# Editing a nanobody against a DUF86 domain-containing protein

The target is a DUF86 domain-containing protein from Sulfolobaceae.

Target sequence: MVFWDNYRLVELGTKVSLEEFINNKELKEKVKRGIRGLYEDVINEVERCIGKRDEEAIWDLAKSGKISPNNIQEFLDIISMAKNIDKIDDIILYGMLVRIMEDLEELYINLKC

Starting nanobody, numbered sequentially along the chain: EVQLVESGGGVVQPGGSLRLSCAASGFTIRRYGMSWVRQAPGKGPEWVSSIFPFSDSKLYADSVKGRFTISRDNSKNTLYLQMNSLRPEDTALYYCAKERGIGIGDYDYSSQGTLVTVSS

The two are predicted to dock like this:
Amino acid sequence: MVFWDNYRLVELGTKVSLEEFINNKELKEKVKRGIRGLYEDVINEVERCIGKRDEEAIWDLAKSGKISPNNIQEFLDIISMAKNIDKIDDIILYGMLVRIMEDLEELYINLKC
Amino acid sequence: EVQLVESGGGVVQPGGSLRLSCAASGFTIRRYGMSWVRQAPGKGPEWVSSIFPFSDSKLYADSVKGRFTISRDNSKNTLYLQMNSLRPEDTALYYCAKERGIGIGDYDYSSQGTLVTVSS
Repeated sequence: MVFWDNYRLVELGTKVSLEEFINNKELKEKVKRGIRGLYEDVINEVERCIGKRDEEAIWDLAKSGKISPNNIQEFLDIISMAKNIDKIDDIILYGMLVRIMEDLEELYINLKC
Repeated sequence: EVQLVESGGGVVQPGGSLRLSCAASGFTIRRYGMSWVRQAPGKGPEWVSSIFPFSDSKLYADSVKGRFTISRDNSKNTLYLQMNSLRPEDTALYYCAKERGIGIGDYDYSSQGTLVTVSS
């Protein structure tokens, strides 16, 4: 699935209130599918560019200036969430949507190899 | 560098009102959950209220529901707490905190705090 299609799926969650998000199973499943897709699109590109993926890649990306060292923990949190997407509490998931979208978009756009 | 600078504390009579402000720099307040926390003399920290990133979704401790209103102004990168119908038990050091991003109560930065005293 194209990166921006996945981005739009996640964005659907940012257009509703917390109560509406919690009570809409179909919306939650679309958002989770979007997060998995966004993550896979970005991490596959990272692996293509630097030969590493997931947590190990984050350290190399920080060393090379592709991400700010101040954001290392944010990216580690996104990785953990994506790997455990079906276990994440709905309130936590909702609170992270904009950060997931913006951090993954920024990395995707700026990762030029 | 992340900085949170609060203001608006003071002495007020029971039933009065105060508005606290928390100016953020080094990050965009829209992207993170933000909270107000208070600590009364001799007690541990007590969560007061939180606002979610990007939306107007808000949570309140039962002790302040209906009296306090959390809000933010994204153009000023500032968090607010409007406190109405103040009571002596609201006397505390109030500070704002930035959520790290996993669960309410997982803060990575906080302000120094501003004292609110409610007494006649």

All the structures and effects on binding described here are a model's predictions, plausible perhaps, but never measured.

## G to A at position 101

Swap in A for G at position 101 and the binder is predicted to bind much like its parent, the starting design. The edit adds a methyl group and restricts a flexible backbone. Neither version docks convincingly, so there are no contacts to compare, and G101 stays.

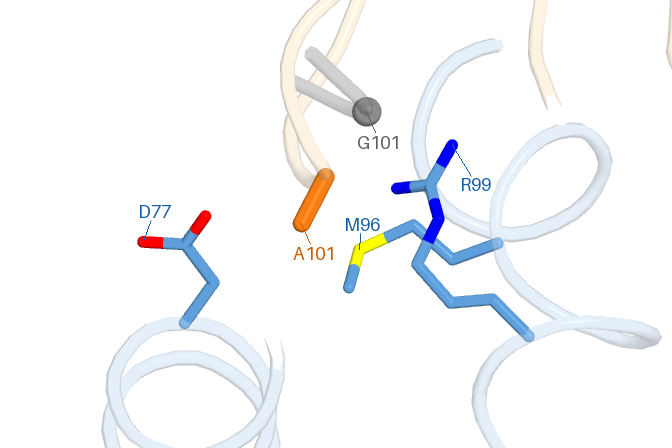
G to A at position 101, with the old residue in gray, the new one in orange and target residues D77, M96 and R99 in blue. Dashes in these pictures mark polar contacts in a single prediction; only those that persist from model to model count as bonds in the text.

## R to Y at position 30

The mutant with R to Y at position 30 is predicted to bind less avidly than the parent. This CDR1 edit trades a flexible, positive side chain for a neutral ring. The charge may matter, but with both placements uncertain, no particular contact can be blamed. We keep R30.

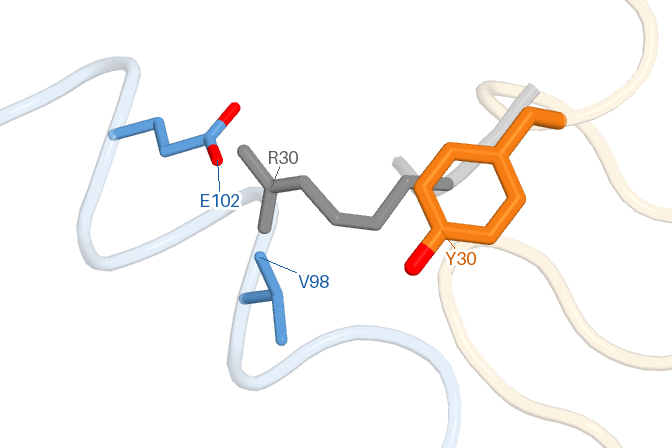
R to Y at position 30, with target residues V98 and E102.

## G to Y at position 101

Changing G to Y at position 101 is expected to leave affinity about where it was. This time the binder does settle into a defined position, with Y101 hydrogen bonding to target D77 and lying against both D77 and M96. These reasonable contacts bring no evident net gain, so the parent is unchanged.

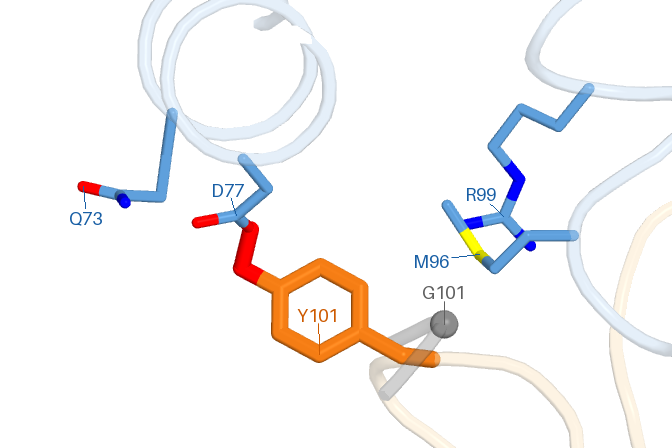
G to Y at position 101, with target residues Q73, D77, M96 and R99.

## R to F at position 31

Carrying R to F at position 31, the modelled complex appears less stable than the parent's. Again a CDR1 arginine gives way to an aromatic ring, and again the docking is too uncertain to interpret. Together the two results suggest that this loop benefits from positive charge. R31 stays.

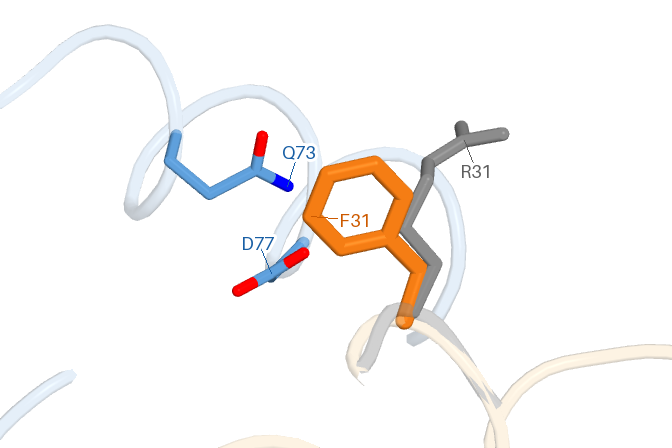
R to F at position 31, with the parent laid onto the mutant's pose and target residues Q73 and D77 drawn.

## G to P at position 101

With G to P at position 101, the prediction is that the binder may well bind just as before. Proline constrains the backbone where glycine leaves it free, yet the exchange makes little difference here. Neither design finds a reliable placement, and we continue with glycine.

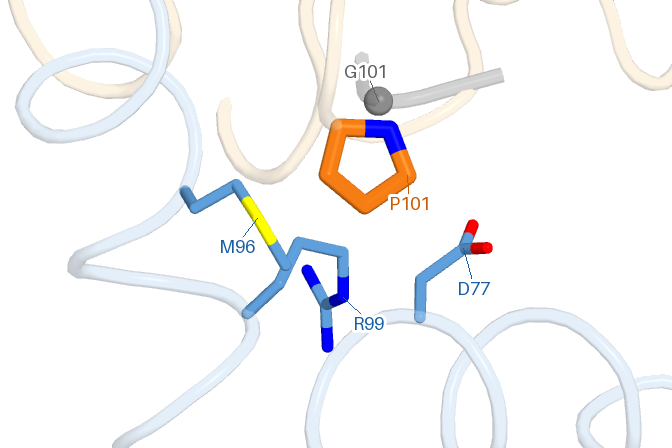
G to P at position 101, with target residues D77, M96 and R99.

## T to R at position 28

Swap in R for T at position 28 and we get a stronger predicted binder. The nanobody now takes a defined position, in which R28 of CDR1 forms a salt bridge with target E102. Arginine has the reach and charge that threonine lacks, which plausibly suits this acidic spot. This mutant becomes the parent.

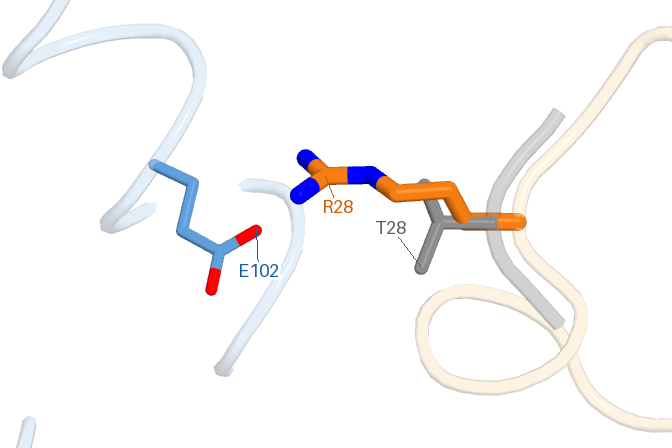
T to R at position 28, with target residue E102.

## R to D at position 100

The mutant with R to D at position 100 is predicted to bind far less avidly than the parent. Binder R100 makes a salt bridge with target D77 and a backbone hydrogen bond to target R99. With aspartate there, the defined docking is lost altogether, probably because a negative charge now faces D77 and repels it. We keep R100.

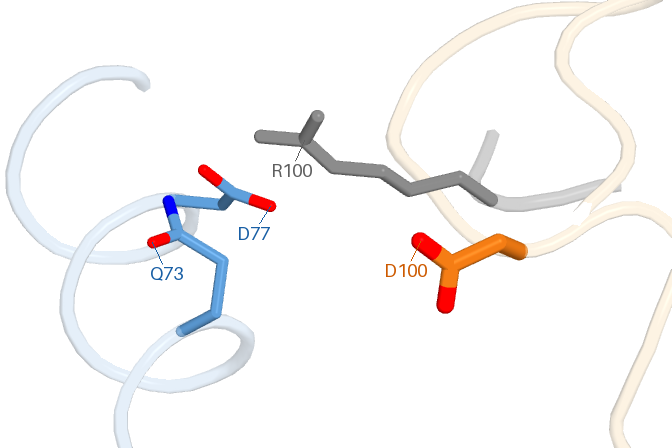
R to D at position 100, with target residues Q73 and D77.

## F to Q at position 54

The mutant with F to Q at position 54 is expected to gain affinity. In CDR2, F54 rests against target T14 and V98. Glutamine keeps both contacts, adds packing against target Y94 and hydrogen bonds to its backbone, which a phenyl ring cannot do.

The rest of the loop also engages: binder P53 meets target V98, binder S55 hydrogen bonds to the backbone of target V16, and binder S57 lies against target Y94. A slimmer, polar side chain seems to let CDR2 seat more fully. Q54 joins R28 in the new parent.

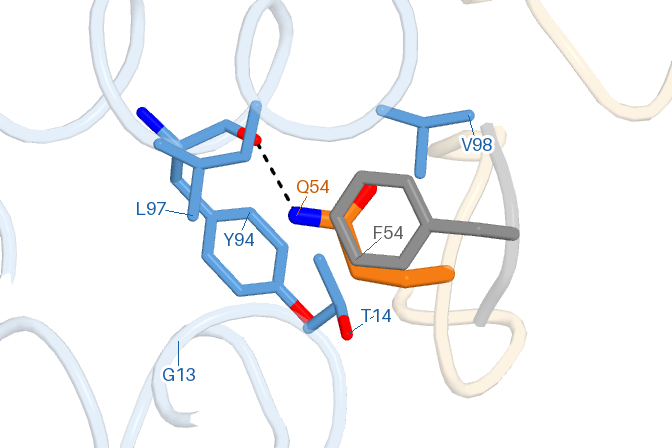
F to Q at position 54, with target residues G13, T14, Y94, L97 and V98.

## I to Y at position 102

Carrying I to Y at position 102, the computed complex looks less stable than the parent's. Binder I102 sits against target D77. Tyrosine keeps that contact and reaches target M96 too, but over in CDR2, S55 loses a hydrogen bond to target Y94. Perhaps the larger ring shifts the binder, though the local contacts alone do not explain the decline. I102 stays.

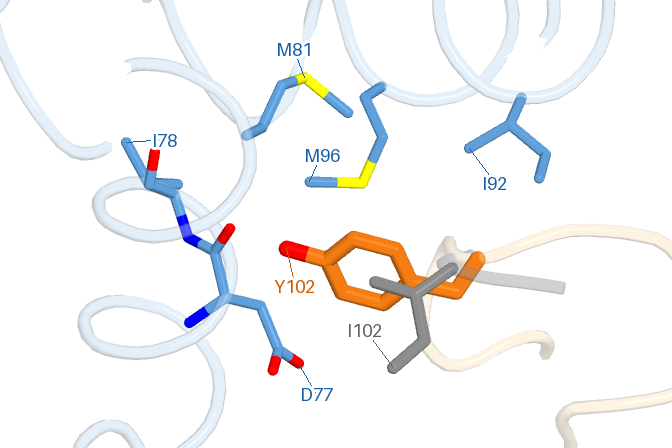
I to Y at position 102, with target residues D77, I78, M81, I92 and M96.

## S to D at position 55

With S to D at position 55, the binder is predicted to hold the target less avidly. Binder S55 hydrogen bonds to target Y94 and the backbone of target V16, whereas aspartate makes neither bond and simply leans on V16 and S17. A hydroxyl can both donate and accept hydrogen bonds. A carboxylate only accepts and is costly to strip of water, which may account for the loss. We keep serine.

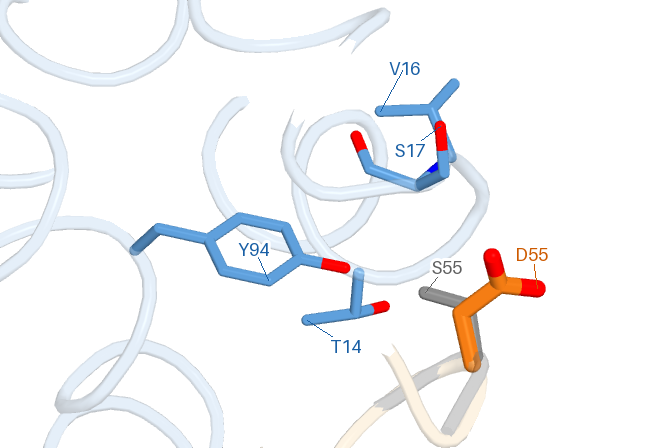
S to D at position 55, with target residues T14, V16, S17 and Y94.

## G to I at position 101

Swap in I for G at position 101 and predicted binding ends up much like the parent's. Glycine only grazes target I92, M96 and R99. Isoleucine makes a firmer hydrophobic contact with I92, but its binder neighbor I102 comes away from target D77. The gain and loss may cancel, and the edit is not kept.

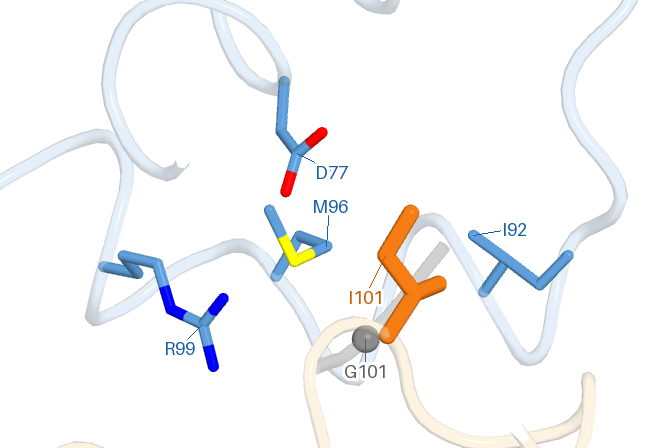
G to I at position 101, with target residues D77, I92, M96 and R99.

## R to T at position 28

The mutant reverting R to T at position 28 is predicted to bind far less avidly than the parent. In this parent R28 no longer holds its salt bridge to target E102, and neither it nor threonine touches the target consistently.

Binder S55 does lose its hydrogen bond to target Y94, but the contacts do not explain so large a drop. Longer-range attraction to the acidic surface or an effect on the shape of CDR1 could be involved. R28 stays.

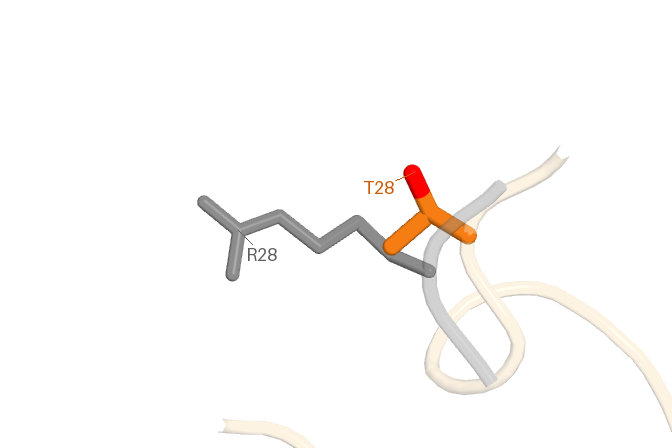
R to T at position 28, with no target residue near enough to draw.

## R to W at position 31

The mutant with R to W at position 31 is expected to lose a great deal of affinity. Binder R31 lies along target E102 and forms salt bridges with both E102 and D103. Bulky, neutral tryptophan cannot replace those bridges, and the binder no longer docks reliably. As with phenylalanine earlier, the missing charge is a likely cause. We keep R31.

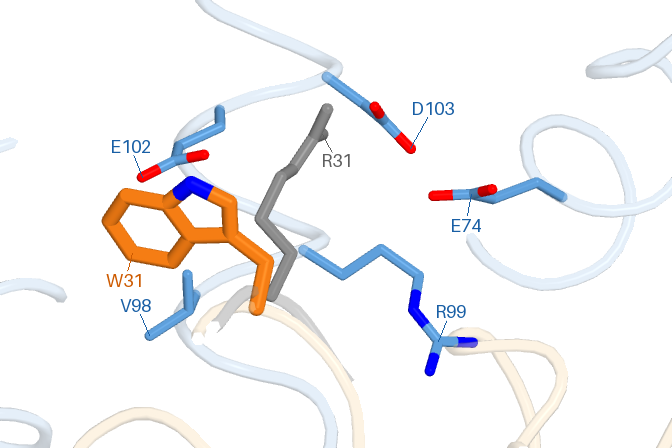
R to W at position 31, with the mutant laid onto the parent's pose and target residues E74, V98, R99, E102 and D103 drawn.

## G to T at position 33

Carrying G to T at position 33, the modelled complex appears more stable than the parent's. This CDR1 glycine has no lasting contact with the target, and threonine just brushes target G95. Meanwhile binder R31 gains a salt bridge with target E74 while giving up its packing against E102, and binder S55 loses its hydrogen bond to target Y94.

The benefit may be indirect, with threonine steadying the loop so that R31 reaches another acid. The bond from S55 to Y94 is apparently dispensable here. T33 is carried into the new parent.

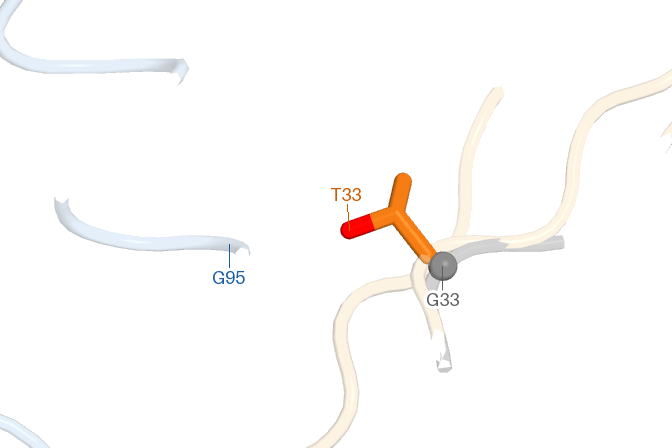
G to T at position 33, with target residue G95.

## G to P at position 101, in the T33 parent

With G to P at position 101, the binder is now predicted to bind less avidly. Proline presses against target D77, M96 and R99, where glycine only skims I92, M96 and R99, and binder T33 gains a hydrogen bond to the backbone of target G95. However, two hydrogen bonds involving backbone disappear: binder R100 to target R99, and binder S55 to target V16.

The same edit makes little difference in the starting design, so rigidity may become costly only once there is an established fit to disturb. G101 stays.

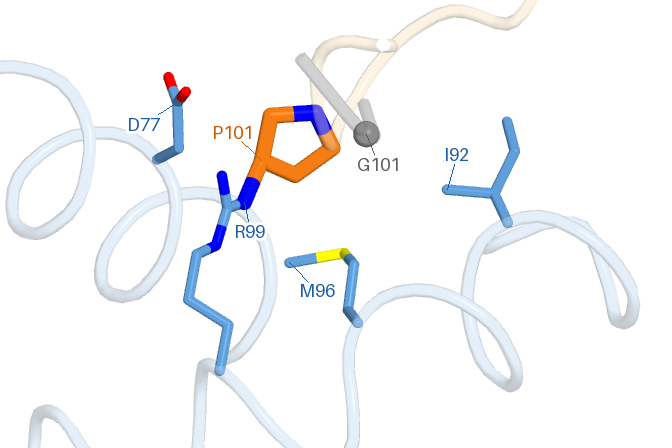
G to P at position 101, with target residues D77, I92, M96 and R99.

## F to V at position 52

Swap in V for F at position 52 and we end up with a weaker predicted binder. The ring of F52 in CDR2 spans target L18, I91, Y94 and G95, while valine reaches only Y94.

The surrounding contacts rearrange. Binder R31 gains packing and a backbone hydrogen bond with target R99, and binder P53 moves from target V98 to G95. Binder Y32 and Q54 lose their packing against target E74 and V98, respectively. Valine is probably too small to cover this hydrophobic patch and keep the loops in register, so we keep F52.

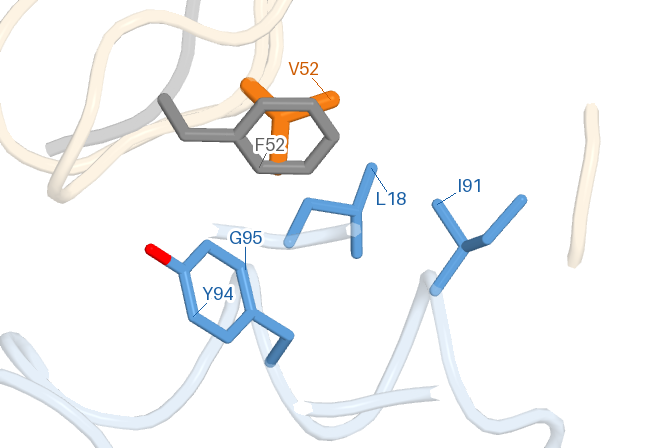
F to V at position 52, with target residues L18, I91, Y94 and G95.

## The design with R28, T33 and Q54

The best design carries T to R at position 28, G to T at position 33 and F to Q at position 54. It is predicted to bind far better than the starting nanobody, through a confidently modelled interface.

Final sequence: EVQLVESGGGVVQPGGSLRLSCAASGFRIRRYTMSWVRQAPGKGPEWVSSIFPQSDSKLYADSVKGRFTISRDNSKNTLYLQMNSLRPEDTALYYCAKERGIGIGDYDYSSQGTLVTVSS

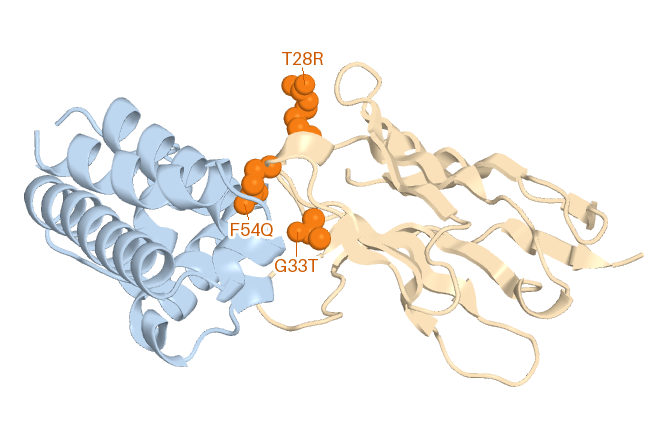
The whole final complex, with the target in pale blue, the binder in pale orange and the side chains that differ from the start as orange spheres.

## What this target wants from a binder

The predictions favor positive charge facing the acidic residues of the target's helices. Binder R31 pairs with target E74, E102 and D103, binder R30 with E102, and binder R100 with D77, while binder Y32 adds a hydrogen bond to E74. Aromatic residues at 30 or 31 and an acid at 100 are best avoided. Arginine is also strongly preferred to threonine at 28, even without a lasting contact.

In CDR2, they favor a large hydrophobic ring beside neutral polar side chains. Binder F52 covers the patch around target L18, I91 and Y94, flanked by binder P53 and L59. Binder Q54, S55 and S57 hydrogen bond to the target's backbone, and phenylalanine at 54 or aspartate at 55 does less well. Back in CDR1, threonine is preferred to glycine at 33, possibly for loop shape.

Beyond R100, the predictions give no reward for the extra bulk tried. Binder I102 and I104 already rest against target D77 and I92, respectively, and tyrosine at 102 lowers predicted affinity. Nothing tried at 101 improves on glycine, and proline there becomes a liability in the fitted interface. Added local contact seems worth little if it unsettles the rest of the binder.